A binder for this site on profilin has to cover greasy and aromatic side chains on two helices while also accommodating the aspartates, lysines and histidines scattered among them. Burying a nonpolar surface is generally favorable, but taking water away from a charged group is costly unless a partner replaces it. The profilin here, an actin-binding protein, came from Clupeocephala. Every structure and binding effect described below was computed, not measured.

The target sequence was: MADWADYIKVTLKDKLIKDVAVVGFYNNKAVWASKPGGLMAAISPLEVDALVGRDRGILLKMGATVGGQKVLVIRDCMVGSESEPHFVDLRTKGTDGMAITVVQTQKALVVLMGKRGVHAALINNKACAMAHYLKDHGV

The starting design, an 81-residue minibinder, was: MLSYEEKREILRKKKKEFLKEIGEEKYLEKVSSENPKIAIKALRKVLKKIEEKGLPKKIEDKFLELMLEHFMLVGNHYKNQ

Modelled complex:
Amino acid sequence: MADWADYIKVTLKDKLIKDVAVVGFYNNKAVWASKPGGLMAAISPLEVDALVGRDRGILLKMGATVGGQKVLVIRDCMVGSESEPHFVDLRTKGTDGMAITVVQTQKALVVLMGKRGVHAALINNKACAMAHYLKDHGV
Amino acid sequence: MLSYEEKREILRKKKKEFLKEIGEEKYLEKVSSENPKIAIKALRKVLKKIEEKGLPKKIEDKFLELMLEHFMLVGNHYKNQ
């Protein structure tokens, strides 16, 4: 999907963003587009299932991986009312803990990773704006 | 403080000046669309024109930054609705 590659290219002009991917939701759980050579390019269908699964308990207590990166859940809003954004805020384990937000669109997840030191609230705002723009038009 | 529509118009003028400079002003309405399907398709077409004309990386970067501003402006406006 060449259109998604161009959207990724635009997103990466934001100097606070380290990595980005658009990942299929349910019917095609592959990475649709990502930063070439980026960590989020390695997101797997099993990781998608853990992030969007209805049983939130394991994710909240044990964390998960995203693109092979071990993460802890900071805030989980992935399952909730239709009127609210559906996202999960994560942080990579380790001394350089980087913010990751995963936001659900209609058919995909927008995965946005901030650079070291970038505040998680900024990454969440950016990811939600990206996802909402796509969601309004069936993506 | 500027309204959403005032911000849209300022950004539209920046895009118009850019597109005129590279001879692609016909894409202005499409790259300014609030409809992501239209705007993303137009983004691809303009990037292809920049490549075909052999324009420098700096020109491509300027266009990408304008479109980032567009997507963030529109996305922020509608994310709470």
């Amino acid at each position: 999907m060449a259109d998604w590659a161009d959207y990724i290219k635009v997103t990466l002009k934001d100097k606070l963003i380290k990595d980005v991917a658009v990942v299929g939701f349910y019917n095609n759980k592959a990475v649709w587009a990502s930063k070439p050579g980026g960590l989020m390019a390695a997101i797997s269908p099993l990781e998608v299932d853990a992030l969007v699964g209805r049983d939130r308990g394991i994710l909240l207590k044990m964390g998960a991986t995203v693109g092979g990166q071990k993460v802890l859940v900071i805030r989980d809003c992935m399952v909730g009312s239709e009127s609210e954004p559906h996202f999960v805020d994560l942080r990579t384990k380790g001394t350089d803990g980087m913010a990751i937000t995963v936001v659900q669109t209609q058919k995909a997840l927008v995965v946005l990773m901030g650079k070291r030191g970038v505040h998680a609230a900024l990454i969440n705002n950016k990811a939600c704006a990206m996802a909402h723009y796509l969601k309004d038009h069936g993506v | 403080m500027l309204s959403y529509e005032e911000k849209r118009e300022i950004l539209r003028k920046k895009k118009k000046e850019f597109l005129k400079e590279i001879g692609e002003e016909k894409y202005l309405e499409k790259v300014s669309s609030e409809n992501p399907k239209i705007a993303i398709k137009a983004l691809r077409k303009v990037l292809k024109k920049i490549e075909e004309k052999g324009l420098p990386k700096k020109i491509e970067d300027k266009f990408l930054e304008l479109m980032l501003e567009h997507f963030m402006l529109v996305g922020n406006h509608y994310k709470n609705q």

The binder met the target mainly through its third and fourth helices. These lay against the target helix carrying Asp6, Tyr7, Val10 and Lys13, and reached across to another carrying Asn125, Tyr133 and His137. Each round mutated the working design, meaning the best one so far, and was judged against it.

Round 1 changed binder Arg44 to Tyr and Phe71 to Trp, and our model estimated that the pair greatly diminished binding. Arg44, on helix 3, had formed a salt bridge with target Asp3, while Phe71, on helix 4, had nestled among target Tyr7, Val10 and Tyr133. The variant could not be placed reliably. Losing the charge pair or crowding the aromatic site could each have been responsible.

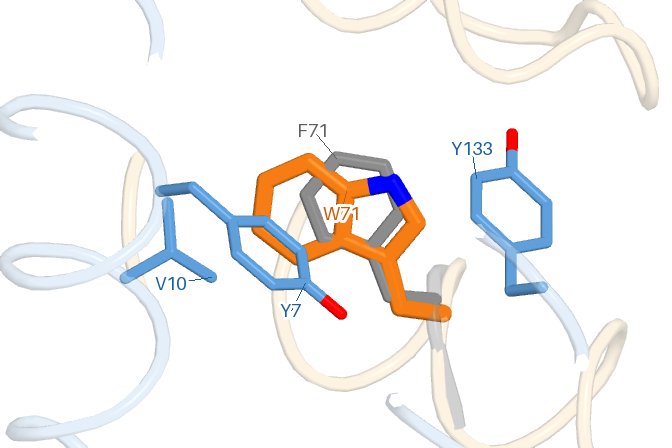
Phe71 to Trp is overlaid on the earlier pose, with the old side chain gray, the new one orange, and target Tyr7, Val10 and Tyr133 blue. Only one of the repeated predictions is pictured each time, with dashes for its possible hydrogen bonds; some don't hold up in repeat predictions, and the text doesn't count them.

In round 2, a variant with Leu47 to Lys and Leu68 to Met was set against the working design, and its predicted binding was far inferior. Leu47, on helix 3, had rested against target Asp6, and Leu68, on helix 4, against target Val10, Lys13 and Asp14. A lysine near an aspartate looks attractive, but no dependable complex emerged to show such a pairing. Either leucine may have supplied a shape that its more flexible replacement lacked.

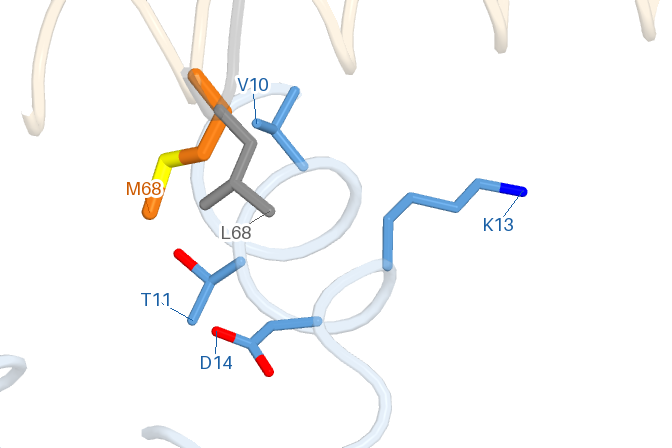
Leu68 to Met is shown beside target Val10, Thr11, Lys13 and Asp14.

Round 3 tried Ile40 to Phe, which according to the prediction made the binder much worse at holding the target. This helix 3 isoleucine had fitted against target Asp3 and Tyr7. The variant's position was uncertain, but a reasonable inference is that the ring was too bulky for that space.

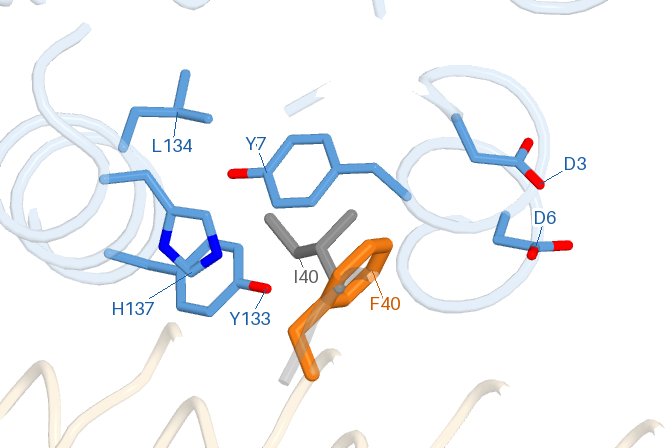
Ile40 to Phe appears among target residues including Asp3, Tyr7 and Tyr133.

Round 4 changed Glu65 to Asp and Met72 to Gln, both on helix 4, and our model estimated that they greatly boosted binding. Glu65 had merely leaned on target Lys13, whereas the shorter aspartate formed a salt bridge with it. Met72 had grazed target Lys126, whereas the glutamine hydrogen-bonded to target Asp14. Giving these charged groups partners apparently outweighed losses elsewhere, including a backbone hydrogen bond between binder Ser33 and target Tyr133, although this round could not divide the credit. Both mutations entered the working design.

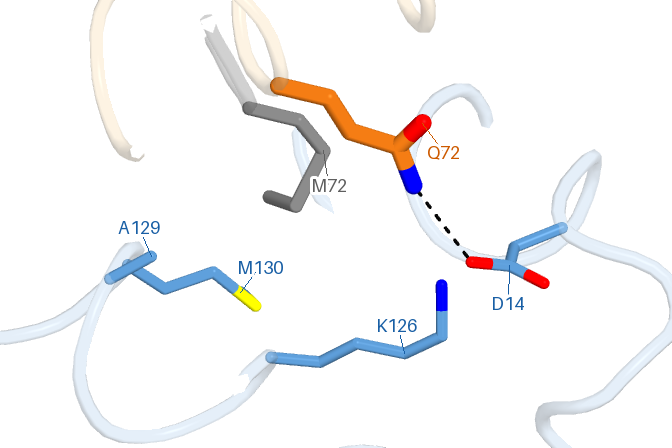
Met72 to Gln is drawn with target Asp14, Lys126, Ala129 and Met130.

Round 5 compared a variant carrying Leu68 to Asn and Lys79 to Arg with the new working design, and its computed binding was far inferior. Leu68 had covered target Val10, Lys13 and Asp14. Lys79, near the end of helix 4, had hydrogen-bonded to target Asn125 and touched Cys128 and Ala129. No trustworthy arrangement was found. A polar amide over valine is the natural suspect, though the arginine may have contributed.

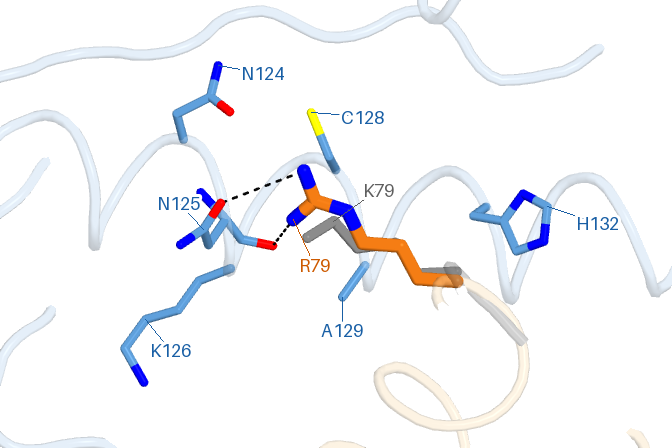
Lys79 to Arg is shown near target Asn125, Cys128, Ala129 and His132.

In round 6, Ile40 to Glu was predicted to leave the binder much worse at holding the target. The isoleucine's contacts with target Asp3 and Tyr7 gave way to an unresolved interface. Glutamate would bring a negative charge near that aspartate and remove nonpolar cover from the tyrosine, both plausible penalties.

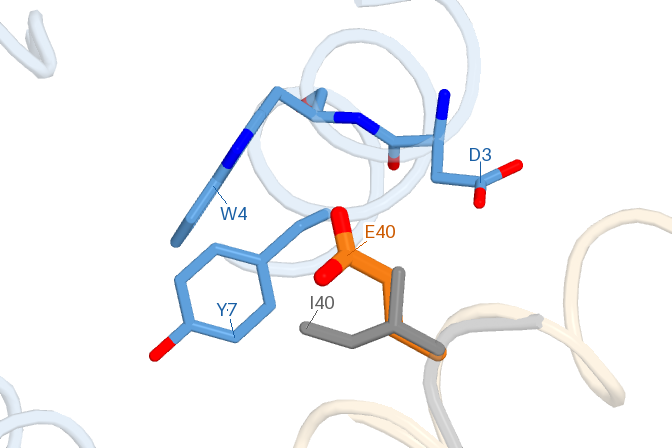
Ile40 to Glu is superimposed on the earlier pose beside target Asp3, Trp4 and Tyr7.

For round 7, our model estimated that Pro36 to Phe sharply diminished binding. The proline, at the start of helix 3, had tucked against target Tyr133 and His137, and the variant had no well-defined placement. Proline is compact and often suits the first turn of a helix, so a large ring may have disturbed both the fit and the local backbone.

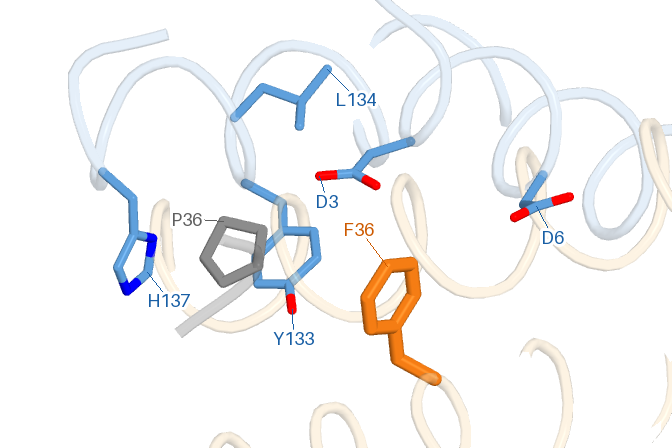
Pro36 to Phe is laid onto the earlier pose near target Tyr133, Leu134 and His137.

Round 8 set Ser33 to Leu and Asp65 to Gly against the working design, and predicted binding was far inferior. Binder position 33, in a loop, only brushed target Tyr133 with either side chain. Glycine at 65 gave up the salt bridge to target Lys13, and glycine also tends to destabilize helices. That made it the likelier cause, though it was not tested alone.

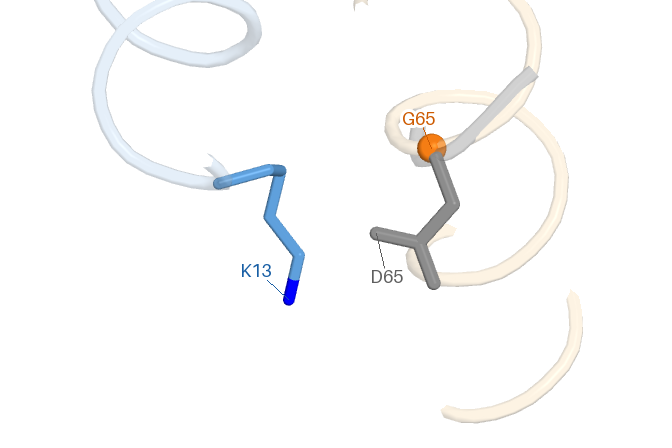
Asp65 to Gly is shown opposite target Lys13.

Round 9 combined Leu43 to Trp with Leu64 to Met, and the prediction was a much poorer hold on the target. The leucines had converged on target Val10 from helices 3 and 4, with Leu43 also meeting target Asp6, and Leu64 target Lys9 and Lys13. The new contacts could not be established, but tryptophan may have overfilled this junction.

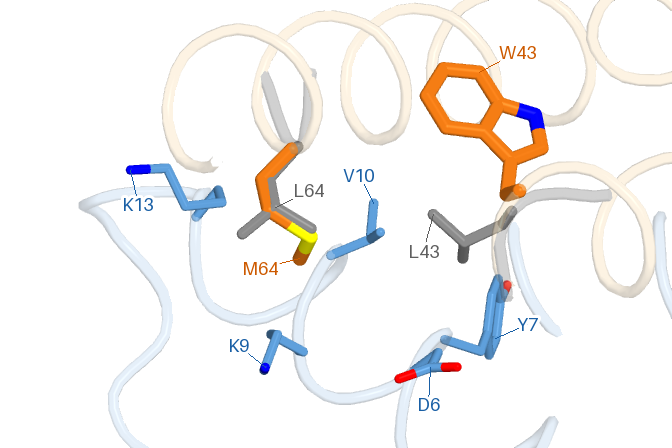
Leu43 to Trp and Leu64 to Met are overlaid on the earlier pose with target Asp6, Lys9, Val10 and Lys13.

Round 10 changed only Leu43 to Met, and our model estimated a large drop in binding. Methionine still met target Asp6 and Val10, but binder Leu64 lost its contact with that valine. Gains elsewhere, including a backbone hydrogen bond between binder Glu34 and target His137, did not compensate. Hydrophobicity alone seemed insufficient here, perhaps because a branched shape helped the neighbors settle.

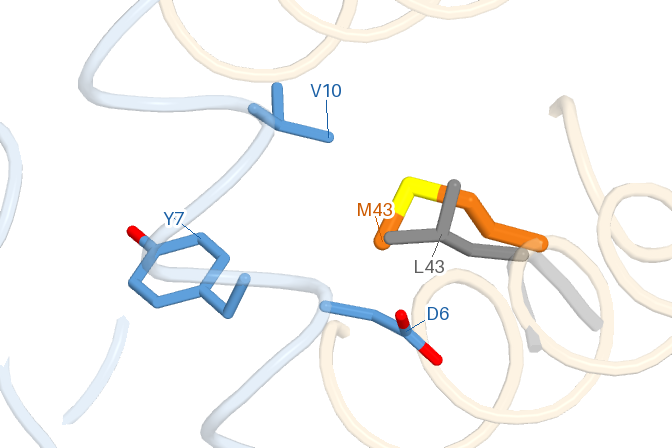
Leu43 to Met is drawn against target Asp6, Tyr7 and Val10.

In round 11, the variant with Leu43 to Ile and Lys79 to Gln was about level with the working design in predicted binding. Isoleucine, also branched and nonpolar, kept the contact with target Val10 while losing Asp6. Glutamine gave up target Asn125 and Cys128, stayed against Ala129 and gained a backbone hydrogen bond to His132. Both mutations appeared tolerable, although opposing effects could have cancelled, and neither was kept.

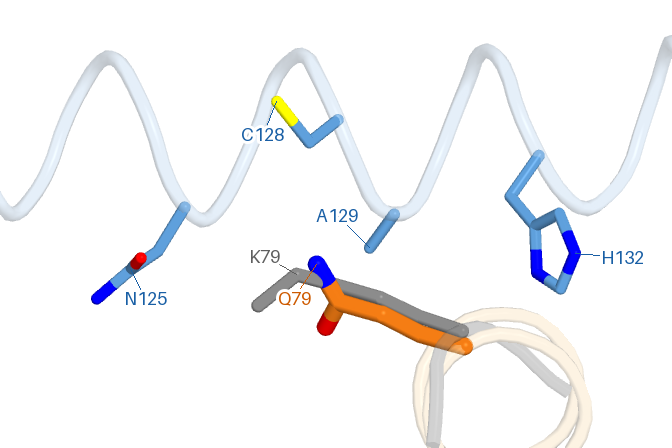
Lys79 to Gln appears with target Asn125, Cys128, Ala129 and His132.

Round 12 tried Asn76 to Gln on helix 4, which according to the prediction made the binder better at holding the target. Asparagine had scarcely reached target Ala129. Glutamine, longer by a methylene, lay against it and hydrogen-bonded to target Asn125, which binder Lys79 released. Elsewhere, binder Glu34 gained a backbone hydrogen bond to target His137, and binder Arg44 met target Asp6. The extra reach probably explained the benefit, and Gln76 joined the working design.

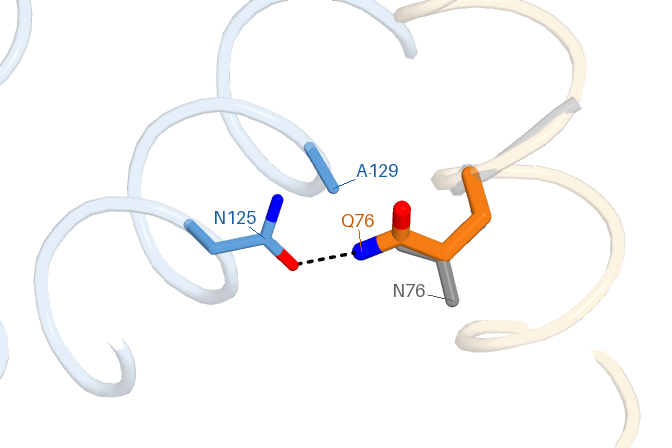
Asn76 to Gln is shown beside target Asn125 and Ala129.

Round 13 paired Ile40 to Phe with Phe71 to Met, and our model estimated that binding fell steeply. The new ring at 40 left target Asp3 and spread over Asp6, Tyr7, Val10 and Tyr133. Methionine at 71 kept target Tyr133 but exchanged Tyr7 and Val10 for Thr11, and binder Leu43 also lost target Val10. An aromatic ring arriving from helix 3 apparently could not reproduce the original packing.

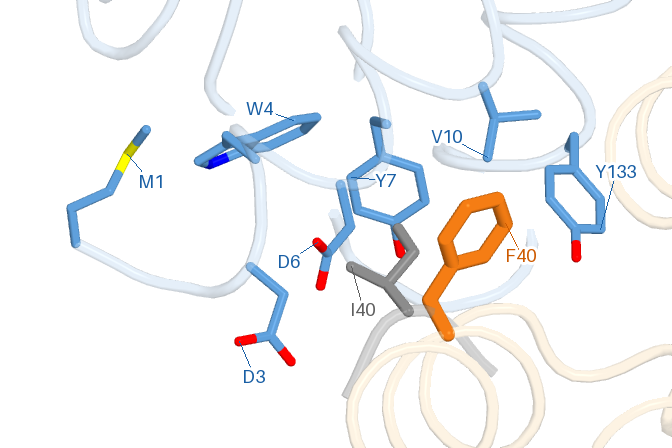
Ile40 to Phe is drawn among target Asp3, Asp6, Tyr7, Val10 and Tyr133.

When round 14 set Phe71 to Leu and Gly75 to Ala against the working design, modelled binding was far inferior. Leucine retained target Tyr7, Val10 and Tyr133, and alanine, a turn along helix 4, pressed on target Ala129 and Tyr133, which glycine had only skimmed. These local contacts did not explain the result. Binder Glu34, Pro36 and Leu47 all lost contacts, however, suggesting that the smaller side chain or the added methyl had shifted the binder.

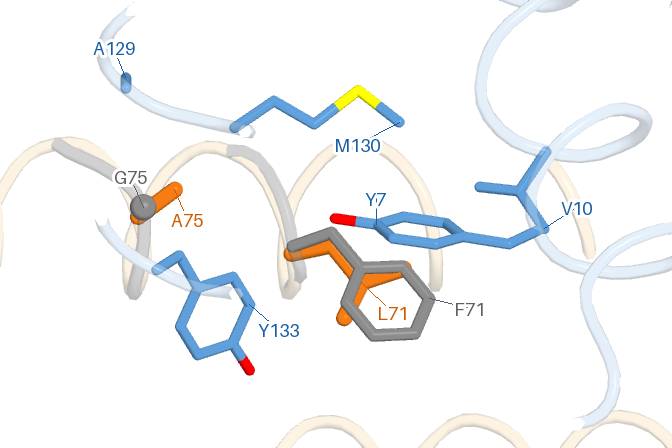
Phe71 to Leu and Gly75 to Ala appear with target Tyr7, Val10, Ala129 and Tyr133.

Round 15 introduced Glu60 to Lys and Tyr78 to Pro, at opposite ends of helix 4, and the binder was predicted to hold the target much less well. Glu60 had formed a salt bridge with target Lys9. Tyr78 had made a backbone hydrogen bond to target His132 and lain against Tyr133, Asp136 and His137. With no reliable complex to inspect, charge repulsion and a proline-distorted helix both remained plausible causes.

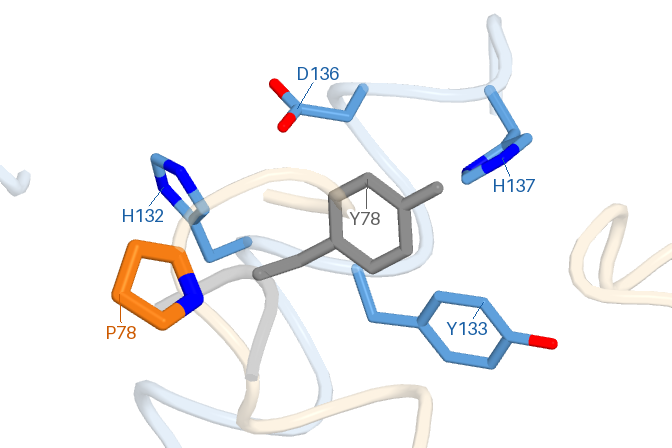
Tyr78 to Pro is superimposed on the earlier pose beside target His132, Tyr133, Asp136 and His137.

Round 16 applied Ile40 to Phe alone to the current working design, and our model estimated that it greatly diminished binding. The ring abandoned target Asp3 and Tyr7 for Tyr133. Although new contacts formed nearby, binder Glu34 lost its backbone hydrogen bonds to target Tyr133 and His137, consistent with extra bulk forcing a rearrangement.

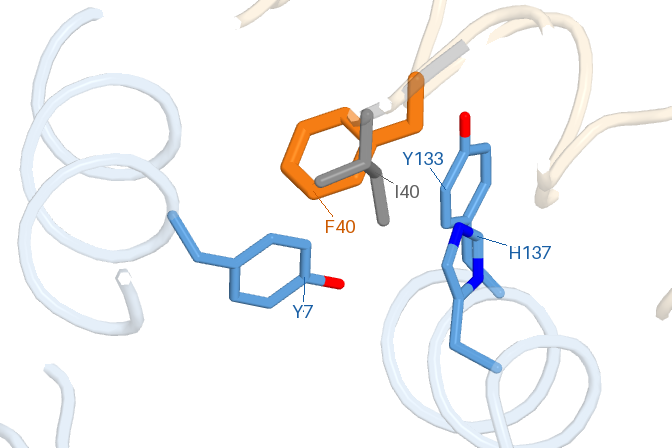
Ile40 to Phe is shown with target Tyr7, Tyr133 and His137, the old binder laid onto the new pose.

In round 17, the Lys79 to Leu variant was essentially indistinguishable from the working design in computed binding. Leucine kept target Cys128 and Ala129 and added His132, while binder Gln76 slipped off target Ala129. A positive charge therefore seemed dispensable here, but the working design retained its lysine.

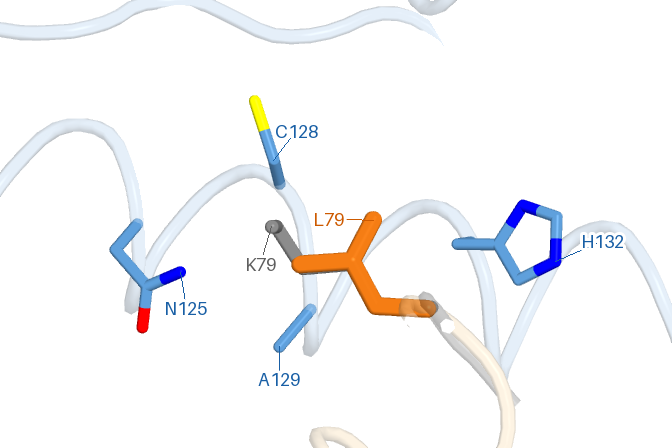
Lys79 to Leu is drawn near target Asn125, Cys128, Ala129 and His132.

Round 18 tried Leu43 to Asn, which according to the prediction made the binder far worse at holding the target. Leucine had covered target Asp6 and Val10, whereas the variant found no convincing fit. Asparagine is similar in size but polar, so it probably made a poor neighbor for the valine.

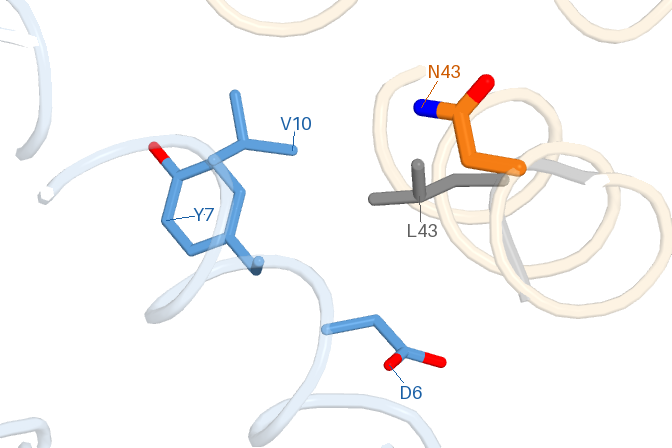
Leu43 to Asn is overlaid on the earlier pose with target Asp6, Tyr7 and Val10.

For round 19, our model estimated that Gln72 to Leu strongly diminished binding. Leucine could not form glutamine's hydrogen bond to target Asp14 and hardly reached that residue. A restored hydrogen bond between binder Lys79 and target Asn125 did not make up the difference. This single mutation suggested that the amide at 72 mattered in its own right.

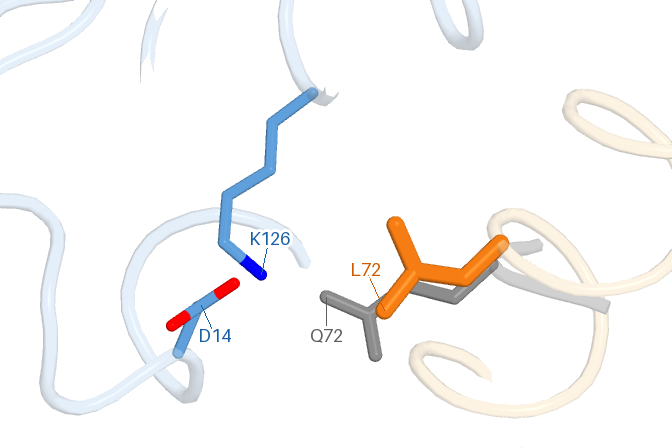
Gln72 to Leu is shown with target Asp14 and Lys126.

The best design overall was the one from round 12, carrying Glu65 to Asp, Met72 to Gln and Asn76 to Gln, and its predicted binding was far better than that of the start.

Its sequence was: MLSYEEKREILRKKKKEFLKEIGEEKYLEKVSSENPKIAIKALRKVLKKIEEKGLPKKIEDKFLDLMLEHFQLVGQHYKNQ

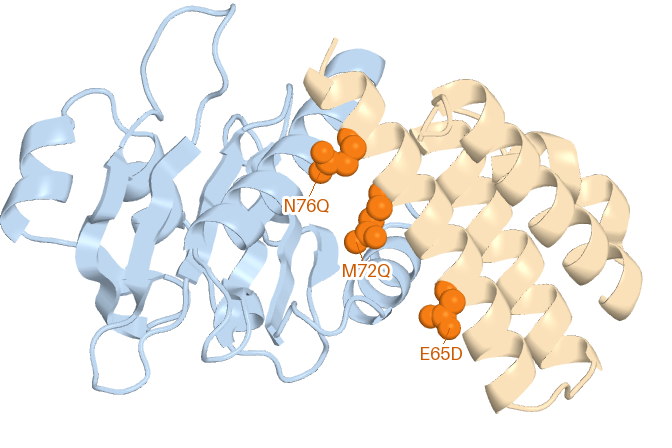
The whole final complex is shown with the target pale blue, the binder pale orange, and the side chains that differ from the start as orange spheres.

Taken together, the predictions favored a closely fitted nonpolar center, with binder Ile40, Leu43, Leu64, Leu68 and Phe71 around target Tyr7 and Val10, and a compact Pro36 against target Tyr133 and His137. Position 40 preferred isoleucine to a ring or an acid, and position 43 seemed to need a branched, nonpolar side chain. The case for Leu64, Leu68 and Phe71 was less direct, since they were changed only alongside other residues.

Around that center, the predictions favored polar side chains of suitable reach: glutamine at 72 for target Asp14, glutamine at 76 for target Asn125, and probably aspartate at 65 for target Lys13. Paired mutations also suggested keeping the salt bridges from binder Arg44 and Glu60 to target Asp3 and Lys9, whereas position 79 allowed some variety. The changes to avoid were added bulk or polarity in the center, removal of the partner for target Asp14 and, more tentatively, new glycines or prolines in helix 4.